# An antibody Fv against a DsrE family protein

The antibody Fv covers a surface of a bacterial DsrE family protein formed by helices and their adjoining loops. Alanines and methionines on one helical stretch make a nonpolar patch, which continues into a loop bearing phenylalanine and proline. Another helical stretch presents lysine, aspartate and glutamine, and further acidic side chains lie nearby.

Target sequence: MEEKQEKIVYFCTSGADNAEKASICFAMANAGMALDMDVKVALQGKAVQLAQKGFTDHVPATGGFPALKKLISDYIAQGGEIHVCKPCMEERNIADSDLIEGAQVTAGGTLNIMAAASDAQMVY

Starting Fv: VH: EVQLVQSGAEVKKPGSSVKVSCKASGYTFTGGSMHWVRQAPGQGLEWIGEISFRKGVKNYNQKFKDRATLTVDKSTSTAYMELSSLRSEDTAVYYCARQELLPFFGFQMVIWGQGTLVTVSS VL: DIQMTQSPSSVSASVGDRVTITCKASQGVDSSFAWYQQKPGKSPKLLIYAANYLASGVPSRFSDSGSGTDFTLTISSLQPEDFATYFCQQDYDTTYTFGGGTKVEIK

The two are predicted to dock like this:
């Protein structure tokens, strides 16, 4: 049987300032991976800090979700893609070398291309 | 319902390699991650590593990183664990286990294969 | 890696007894913690995940308490089918370490 894989992009825009929304973003991304979807996560704004080495070590679990560190680790372990907005990193003095393994720096236009090529987009 | 069926028992000599297969059946066998866990006779459980089924991303227990190789064949929904340079202490039952999404966004090793006994002896 | 120290290694108990098993993580794991049951000759079976959720079909006599580093599995009234080995496991990161196991035997 031909299996068409749905493409979904999750735009995470909250960091530690709203850990529950950040958690929802990655929990939904993990669910998409478990449903065999082609999942991409785009981190913008304060959410770029979630990909910074050591940052999530200090963000406690909230909203009944597992801790962000675990959510992100699970996502990466499944081969989930994390794309980090370069201008948002620069605004916060985050260097490419400060990112966790499994995260990649992405130019602004590429995020629009990702969204346009997907079947669904969710913003948190 | 997803079921994991592993290859049969093997007897191996020290220094050789073994490749254990784990075939998934069901609609979700192409997504998620497969874990490998072993249990020596009369001993506890020891995690070997994991591999994402679709993307092939691998994480290994440091103890095994130089000897274990995890692979997947997406076309047959089969995961493989190869362990090289076998020693007598590698005698164990080797399990595959698939992570599943559970209520409240739990992500746990729920579905386990029946186990494959690998005996290493001269 | 996060080390999981489980105690006791074995427990002799009678049907109806309250049994407690403890597990200590070498560092904080929040609620990213699970318990497995394994009967002789069988694959492990998930009992409890995220430190307090019962897996499907697991009787309510099983419970977990604790968070961070210290966790306790309790069987409130031991039944004949509960004689098995129990393993704790951390899933806080991608290293997935198990405790050494606790064998629950008939007294």

All structures and binding effects described here come from computational prediction, with none measured at the bench. Antibody residues carry HC or LC, for heavy or light chain, and are numbered sequentially along each chain; residues without a prefix belong to the target. Each variant is made from the running best, and its edits are carried forward only if it replaces that design.

## The light chain loops and the charged rim

In the starting design, HC L101, HC F105 and HC F107 cover the nonpolar patch. Around them, HC R54, HC K55 and LC D91 form salt bridges with D36, E81 and K70, respectively.

The variant LC Y92D is expected to be a weaker binder than the starting design. The tyrosine rests against K69, while the aspartate variant has no reliably predicted pose. An acid might seem a natural partner for lysine, but the ring may suit the hydrocarbon stem of that side chain better.

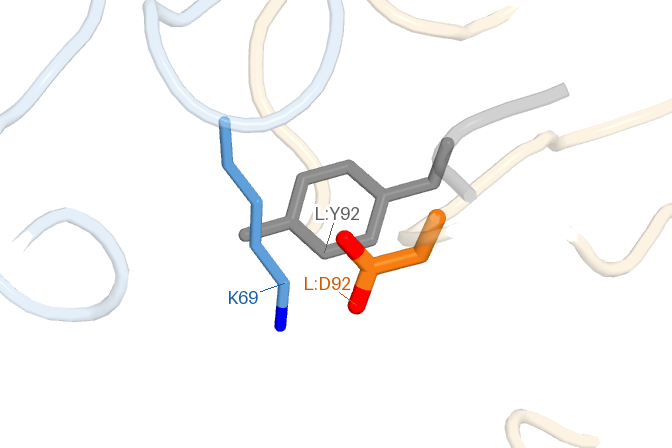
LC Y92D beside K69, with the old side chain in gray, the new one in orange and the target in blue. Each close-up shows one of several predicted models, with close polar atoms joined by dashes; the text follows the consensus of the predictions, so the two can differ.

Combining HC G31T, HC S52N, HC K55Y and LC D91N gives a variant that underperforms in silico. It removes the charged partners of E81 and K70 and enlarges the serine lying against Q78. The model cannot place this Fv with confidence, and no single edit can be blamed.

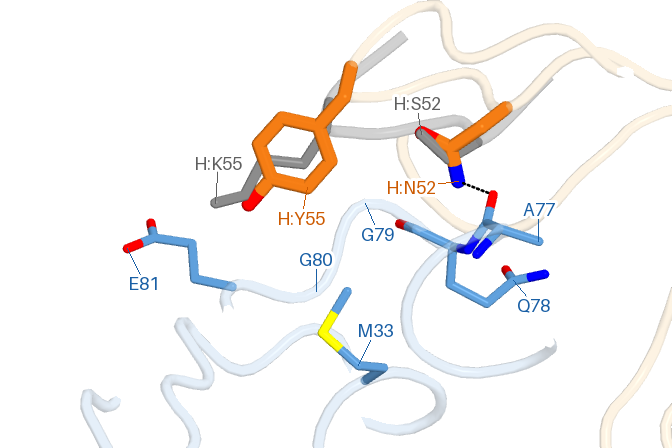
HC K55Y and HC S52N with M33 and the target segment from A77 to E81.

With LC S32I, the Fv is less likely to bind, by the model. The serine only grazes K70. A branched nonpolar side chain could crowd that lysine, though there is no dependable pose to confirm it.

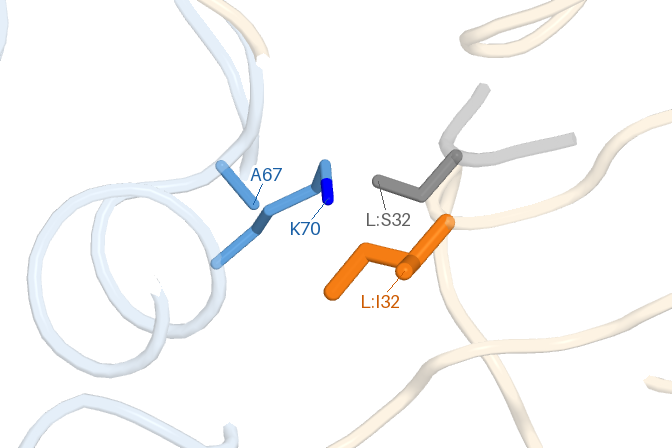
LC S32I with target residues A67 and K70.

## The heavy chain loops and the helical face

The pair HC G31K and HC F105M underperforms in silico and leaves the pose uncertain. In the running best, HC F105 lies on A27, M28 and F65, and HC G31 skims M33 and D36. Flexible methionine may fill the nonpolar site less well than a flat ring, but the added lysine could equally be responsible.

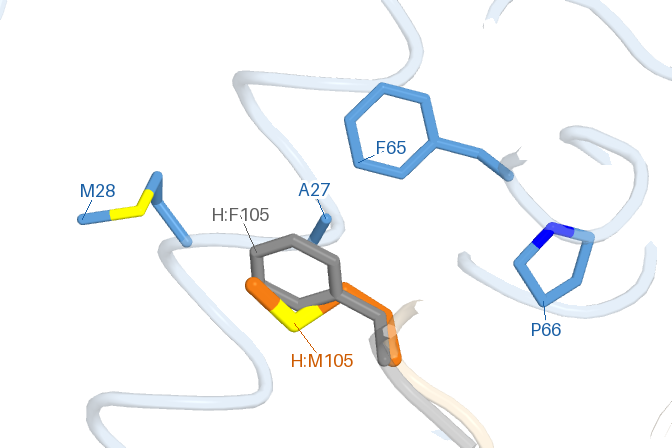
HC F105M among target residues A27, M28, F65 and P66.

A variant carrying HC S33P, HC K58T, LC Y53N and LC D91Y is expected to bind more weakly. Of the original residues, only LC D91 is firmly engaged, holding K70 through both its charge and its backbone; HC S33 brushes A77 and Q78. No trustworthy pose emerges, so bulk beside K70 and a proline constraint on the heavy chain loop remain only possible causes.

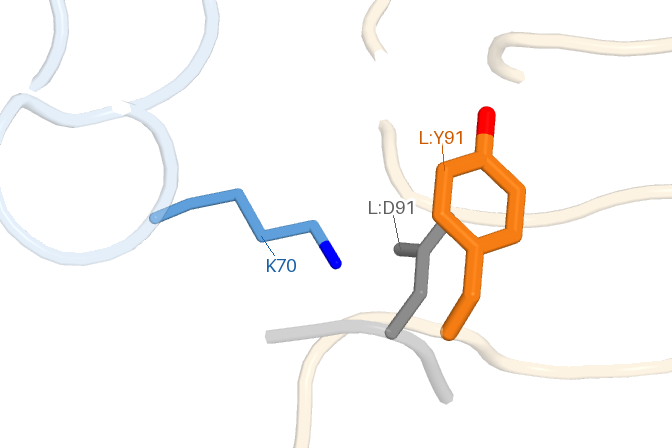
LC D91Y next to target residue K70.

HC E50Y makes binding less likely, by the model. The glutamate has only marginal contact with A77, and the tyrosine variant cannot be positioned reliably. The contacts do not explain this result.

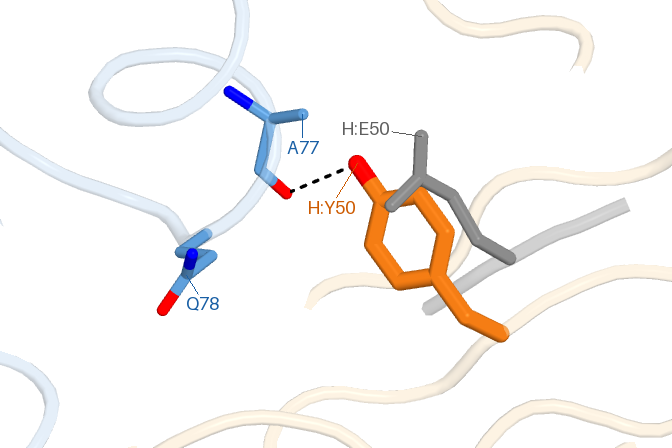
HC E50Y with target residues A77 and Q78.

Together, HC R54E and HC F107Y yield what is expected to be a weaker binder. The first puts a negative charge where arginine pairs with D36, and the second adds a hydroxyl to the ring lying on A34, D74 and Q78. Repulsion and the cost of burying a polar group are both plausible, but the predicted complex is too uncertain to distinguish them.

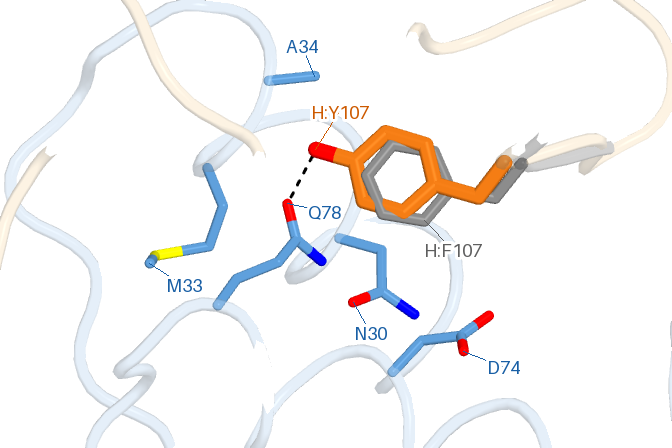
HC F107Y among target residues N30, M33, A34, D74 and Q78.

The variant with HC G31L, HC R54T, HC V57L and HC F107A underperforms in silico. Alanine strips away the ring covering A34, D74 and Q78, while the other edits alter residues near D36 and G79. Lost packing may contribute, although the edits are not separated and no firm pose results.

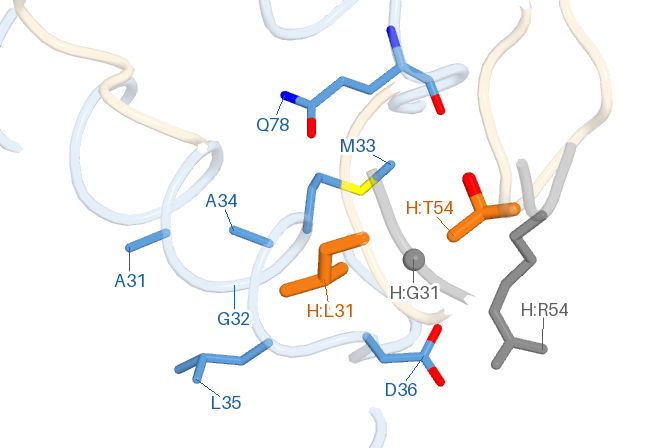
HC R54T and HC G31L, laid onto the earlier design's pose, with target residues A31 to D36 and Q78.

## The heavy chain edge near Q78 and D36

HC S52R is less likely to bind than the running best, by the model. The small serine sits directly against Q78. Arginine may be hard to accommodate without shifting its neighbors, an inference for which the variant offers no reliable structure.

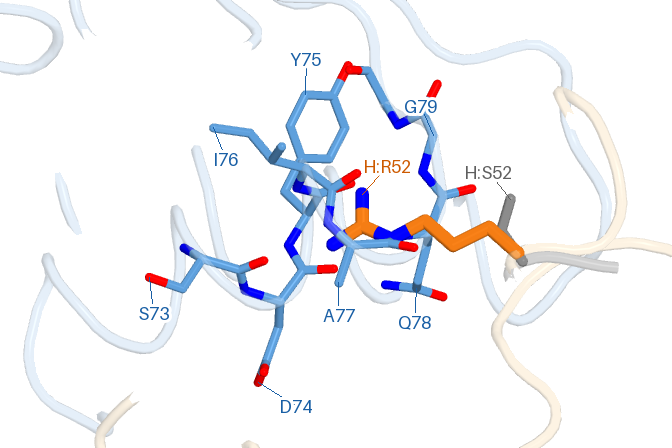
HC S52R, laid onto the earlier design's pose, beside the target segment from S73 to G80.

Weaker binding is expected from the combination of HC G32Y, HC S52N, LC S32V and LC Y53W. Every edit adds bulk: near M33 and Q78 on the heavy chain, near K70 at LC S32, and at a position without lasting target contact in LC Y53. Crowding is conceivable, but the binding geometry is unresolved.

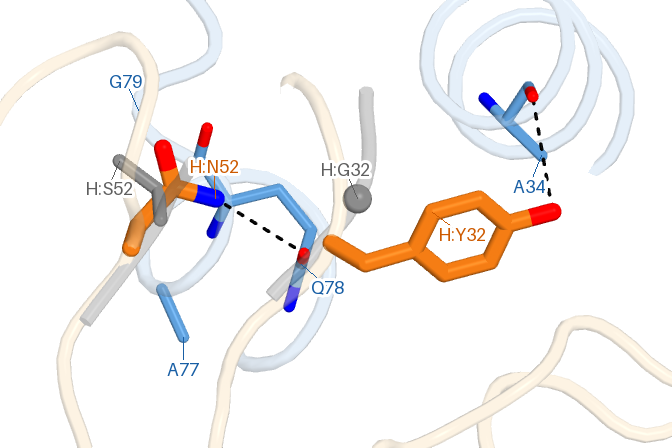
HC S52N and HC G32Y with target residues A34, A77, Q78 and G79.

The single edit HC R54Q outperforms the starting design in silico and becomes the running best. Arginine's salt bridge with D36 and packing on Q5 give way to hydrogen bonds from glutamine to D36 and the backbone of M37. Elsewhere, HC S33 and HC Q99 gain hydrogen bonds to Q78, while LC T94 leaves S73. The shorter, neutral amide may let the heavy chain settle more favorably while still giving D36 a polar partner.

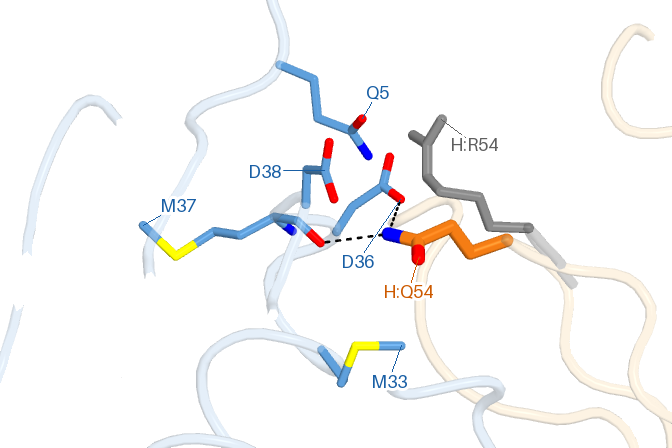
HC R54Q with target residues Q5, M33, D36, M37 and D38.

On this new background, HC S52T is expected to be a weaker binder. Threonine still lies against Q78, and LC S32 now meets K70. However, HC Q99 loses its hydrogen bond to Q78, HC F107 leaves D74, and the salt bridge between LC D91 and K70 breaks. One extra methyl group seems enough to shift the fit across both chains.

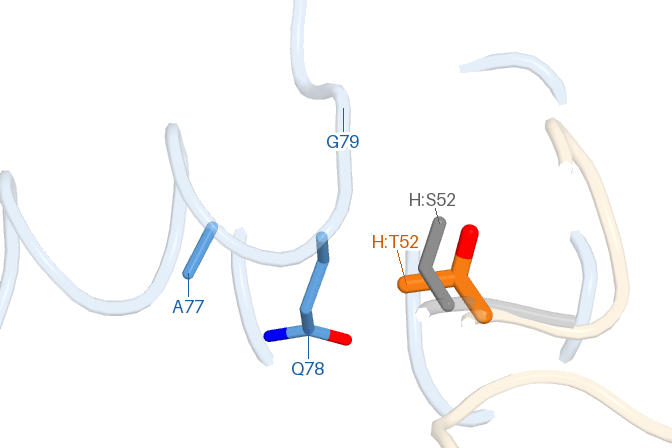
HC S52T beside target residues A77, Q78 and G79.

HC G31V with HC F104I underperforms in silico. Valine turns glancing contacts with A34 and D36 into packing, and isoleucine, like the phenylalanine before it, only skims G64 and P66. Meanwhile HC F105 loses M28. Added contact at the edge may come at the expense of the central patch, though either edit could be the cause.

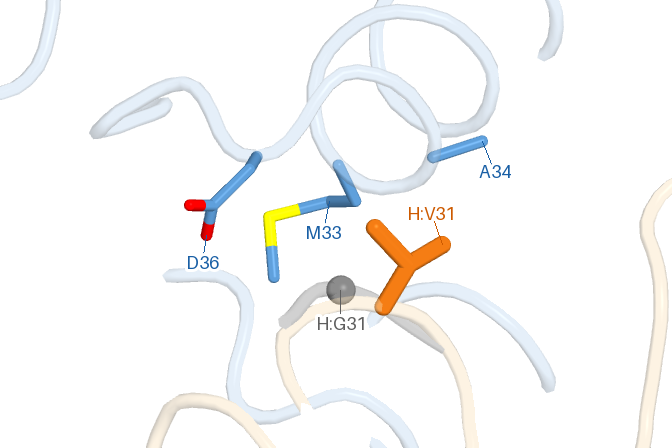
HC G31V with target residues M33, A34 and D36.

## The F65 loop and the neighboring helices

LC S31N is more likely to bind, by the model, and is carried forward. Where serine has no consistent contact, asparagine hydrogen bonds to the backbone of F65 and A67 and rests on P66. LC D30 also engages A61 through packing and a hydrogen bond to its backbone, and HC F107 trades contact with N30 for Q78. The longer amide probably reaches main chain groups that serine cannot.

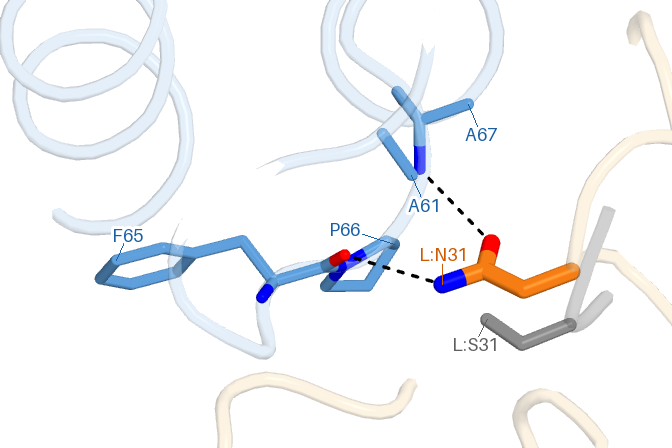
LC S31N with target residues A61, F65, P66 and A67.

The variant pairing HC G106F with HC F107Q is expected to be a stronger binder and takes over as the running best. The new ring covers F65 and P66, where glycine offers no stable contact, whereas glutamine only brushes N30, D74 and Q78. LC Y96 gains a hydrogen bond to K70; LC N31 loses its packing on P66, and LC Y53 its hydrogen bond to the G64 backbone. Covering the loop plausibly outweighs looser contact with the helices, but neither edit is tested alone.

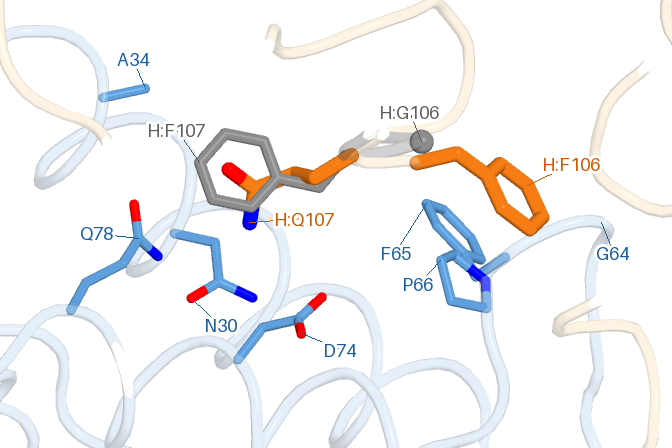
HC F107Q and HC G106F with target residues N30, A34, F65, P66, D74 and Q78.

Made together, HC F104G, HC Q107F, LC D30Y and LC D91N outperform the running best in silico, and all are kept. The restored HC F107 lies on N30, A34, D74 and Q78, while HC G104 gives up close packing on G64. LC Y30 exchanges the aspartate's contacts with A61 for packing on P60 and stays against A67.

LC N91 retains the hydrogen bond from its backbone to K70 but loses the salt bridge and packing, and LC Y92 moves from K69 to K70. Hydrogen bonds from HC K55 to G79 and from LC N31 to A67 also disappear. Broader aromatic packing may compensate for these polar losses, although the credit belongs to the set.

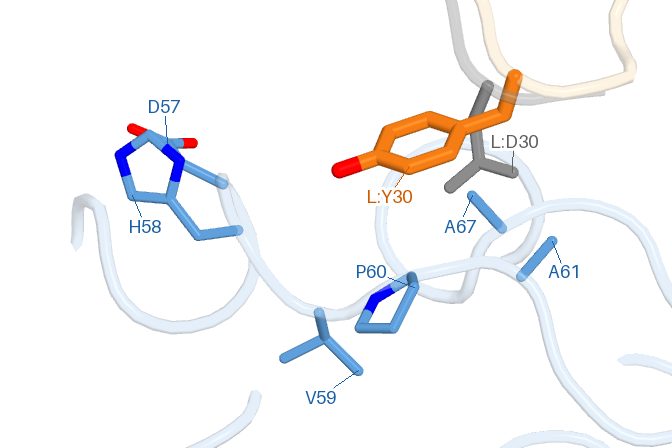
LC D30Y beside target residues D57 to A61 and A67.

A variant with HC S52R, HC F107W, LC Y30I and LC Y92F is less likely to bind, by the model. Arginine adds a salt bridge with D36 and hydrogen bonds to the M33 backbone and Q78 side chain, while tryptophan keeps the ring contacts and hydrogen bonds to N30. HC G32 and HC K55 gain hydrogen bonds too. Against this, LC I30 lacks the P60 contact, LC F92 shifts to K69, HC V57 leaves A77, and the hydrogen bonds from HC Q54 to M37 and LC Y96 to K70 are lost. The new polar contacts may not repay the cost of shedding water and displacing existing ones.

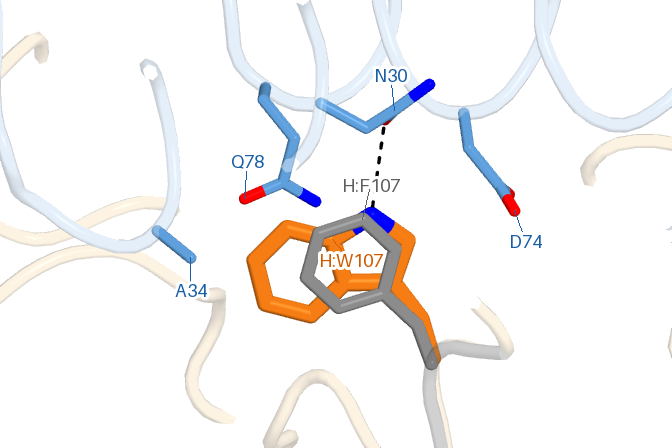
HC F107W among target residues N30, A34, D74 and Q78.

## The interface as a whole

The best design carries HC R54Q, HC F104G, HC G106F, LC D30Y, LC S31N and LC D91N. It outperforms the starting Fv in silico by a wide margin, and its interface is predicted with confidence.

Final Fv: VH: EVQLVQSGAEVKKPGSSVKVSCKASGYTFTGGSMHWVRQAPGQGLEWIGEISFQKGVKNYNQKFKDRATLTVDKSTSTAYMELSSLRSEDTAVYYCARQELLPGFFFQMVIWGQGTLVTVSS VL: DIQMTQSPSSVSASVGDRVTITCKASQGVYNSFAWYQQKPGKSPKLLIYAANYLASGVPSRFSDSGSGTDFTLTISSLQPEDFATYFCQQNYDTTYTFGGGTKVEIK

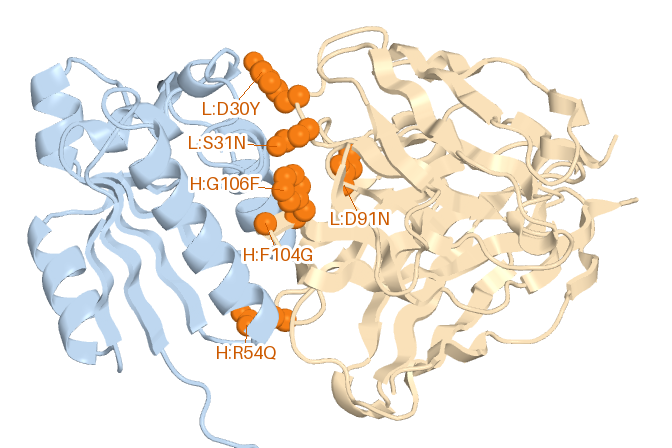
The whole final complex, with the target in pale blue, the Fv in pale orange and side chains that differ from the start as orange spheres.

The predictions favor a nonpolar, largely aromatic center: HC L101 on A31 and A34, HC F105 on A27, M28, A31 and F65, and HC F106 on F65 and P66. Phenylalanine at HC 107 extends the cover to D74 and Q78, although glutamine is tolerated there when HC F106 arrives with it.

Around that center, the clearest evidence supports neutral amides that reach the target's backbone: HC Q54 at D36 and M37, and LC N31 at the F65 loop. Each improves predicted binding as a single edit. The favored design also lays LC Y30 against P60, pairs HC K55 with E81, and surrounds K70 with LC N91, LC Y92 and LC Y96, without needing a salt bridge there.

The predictions argue against enlarging HC S52, even to threonine, and against isoleucine at LC 32, tyrosine at HC 50 or aspartate at LC 92. Replacing HC G31 also fares poorly, though it is only tried alongside other edits. Extra contacts appear to offer little when they disturb the central packing or the polar partners already in place.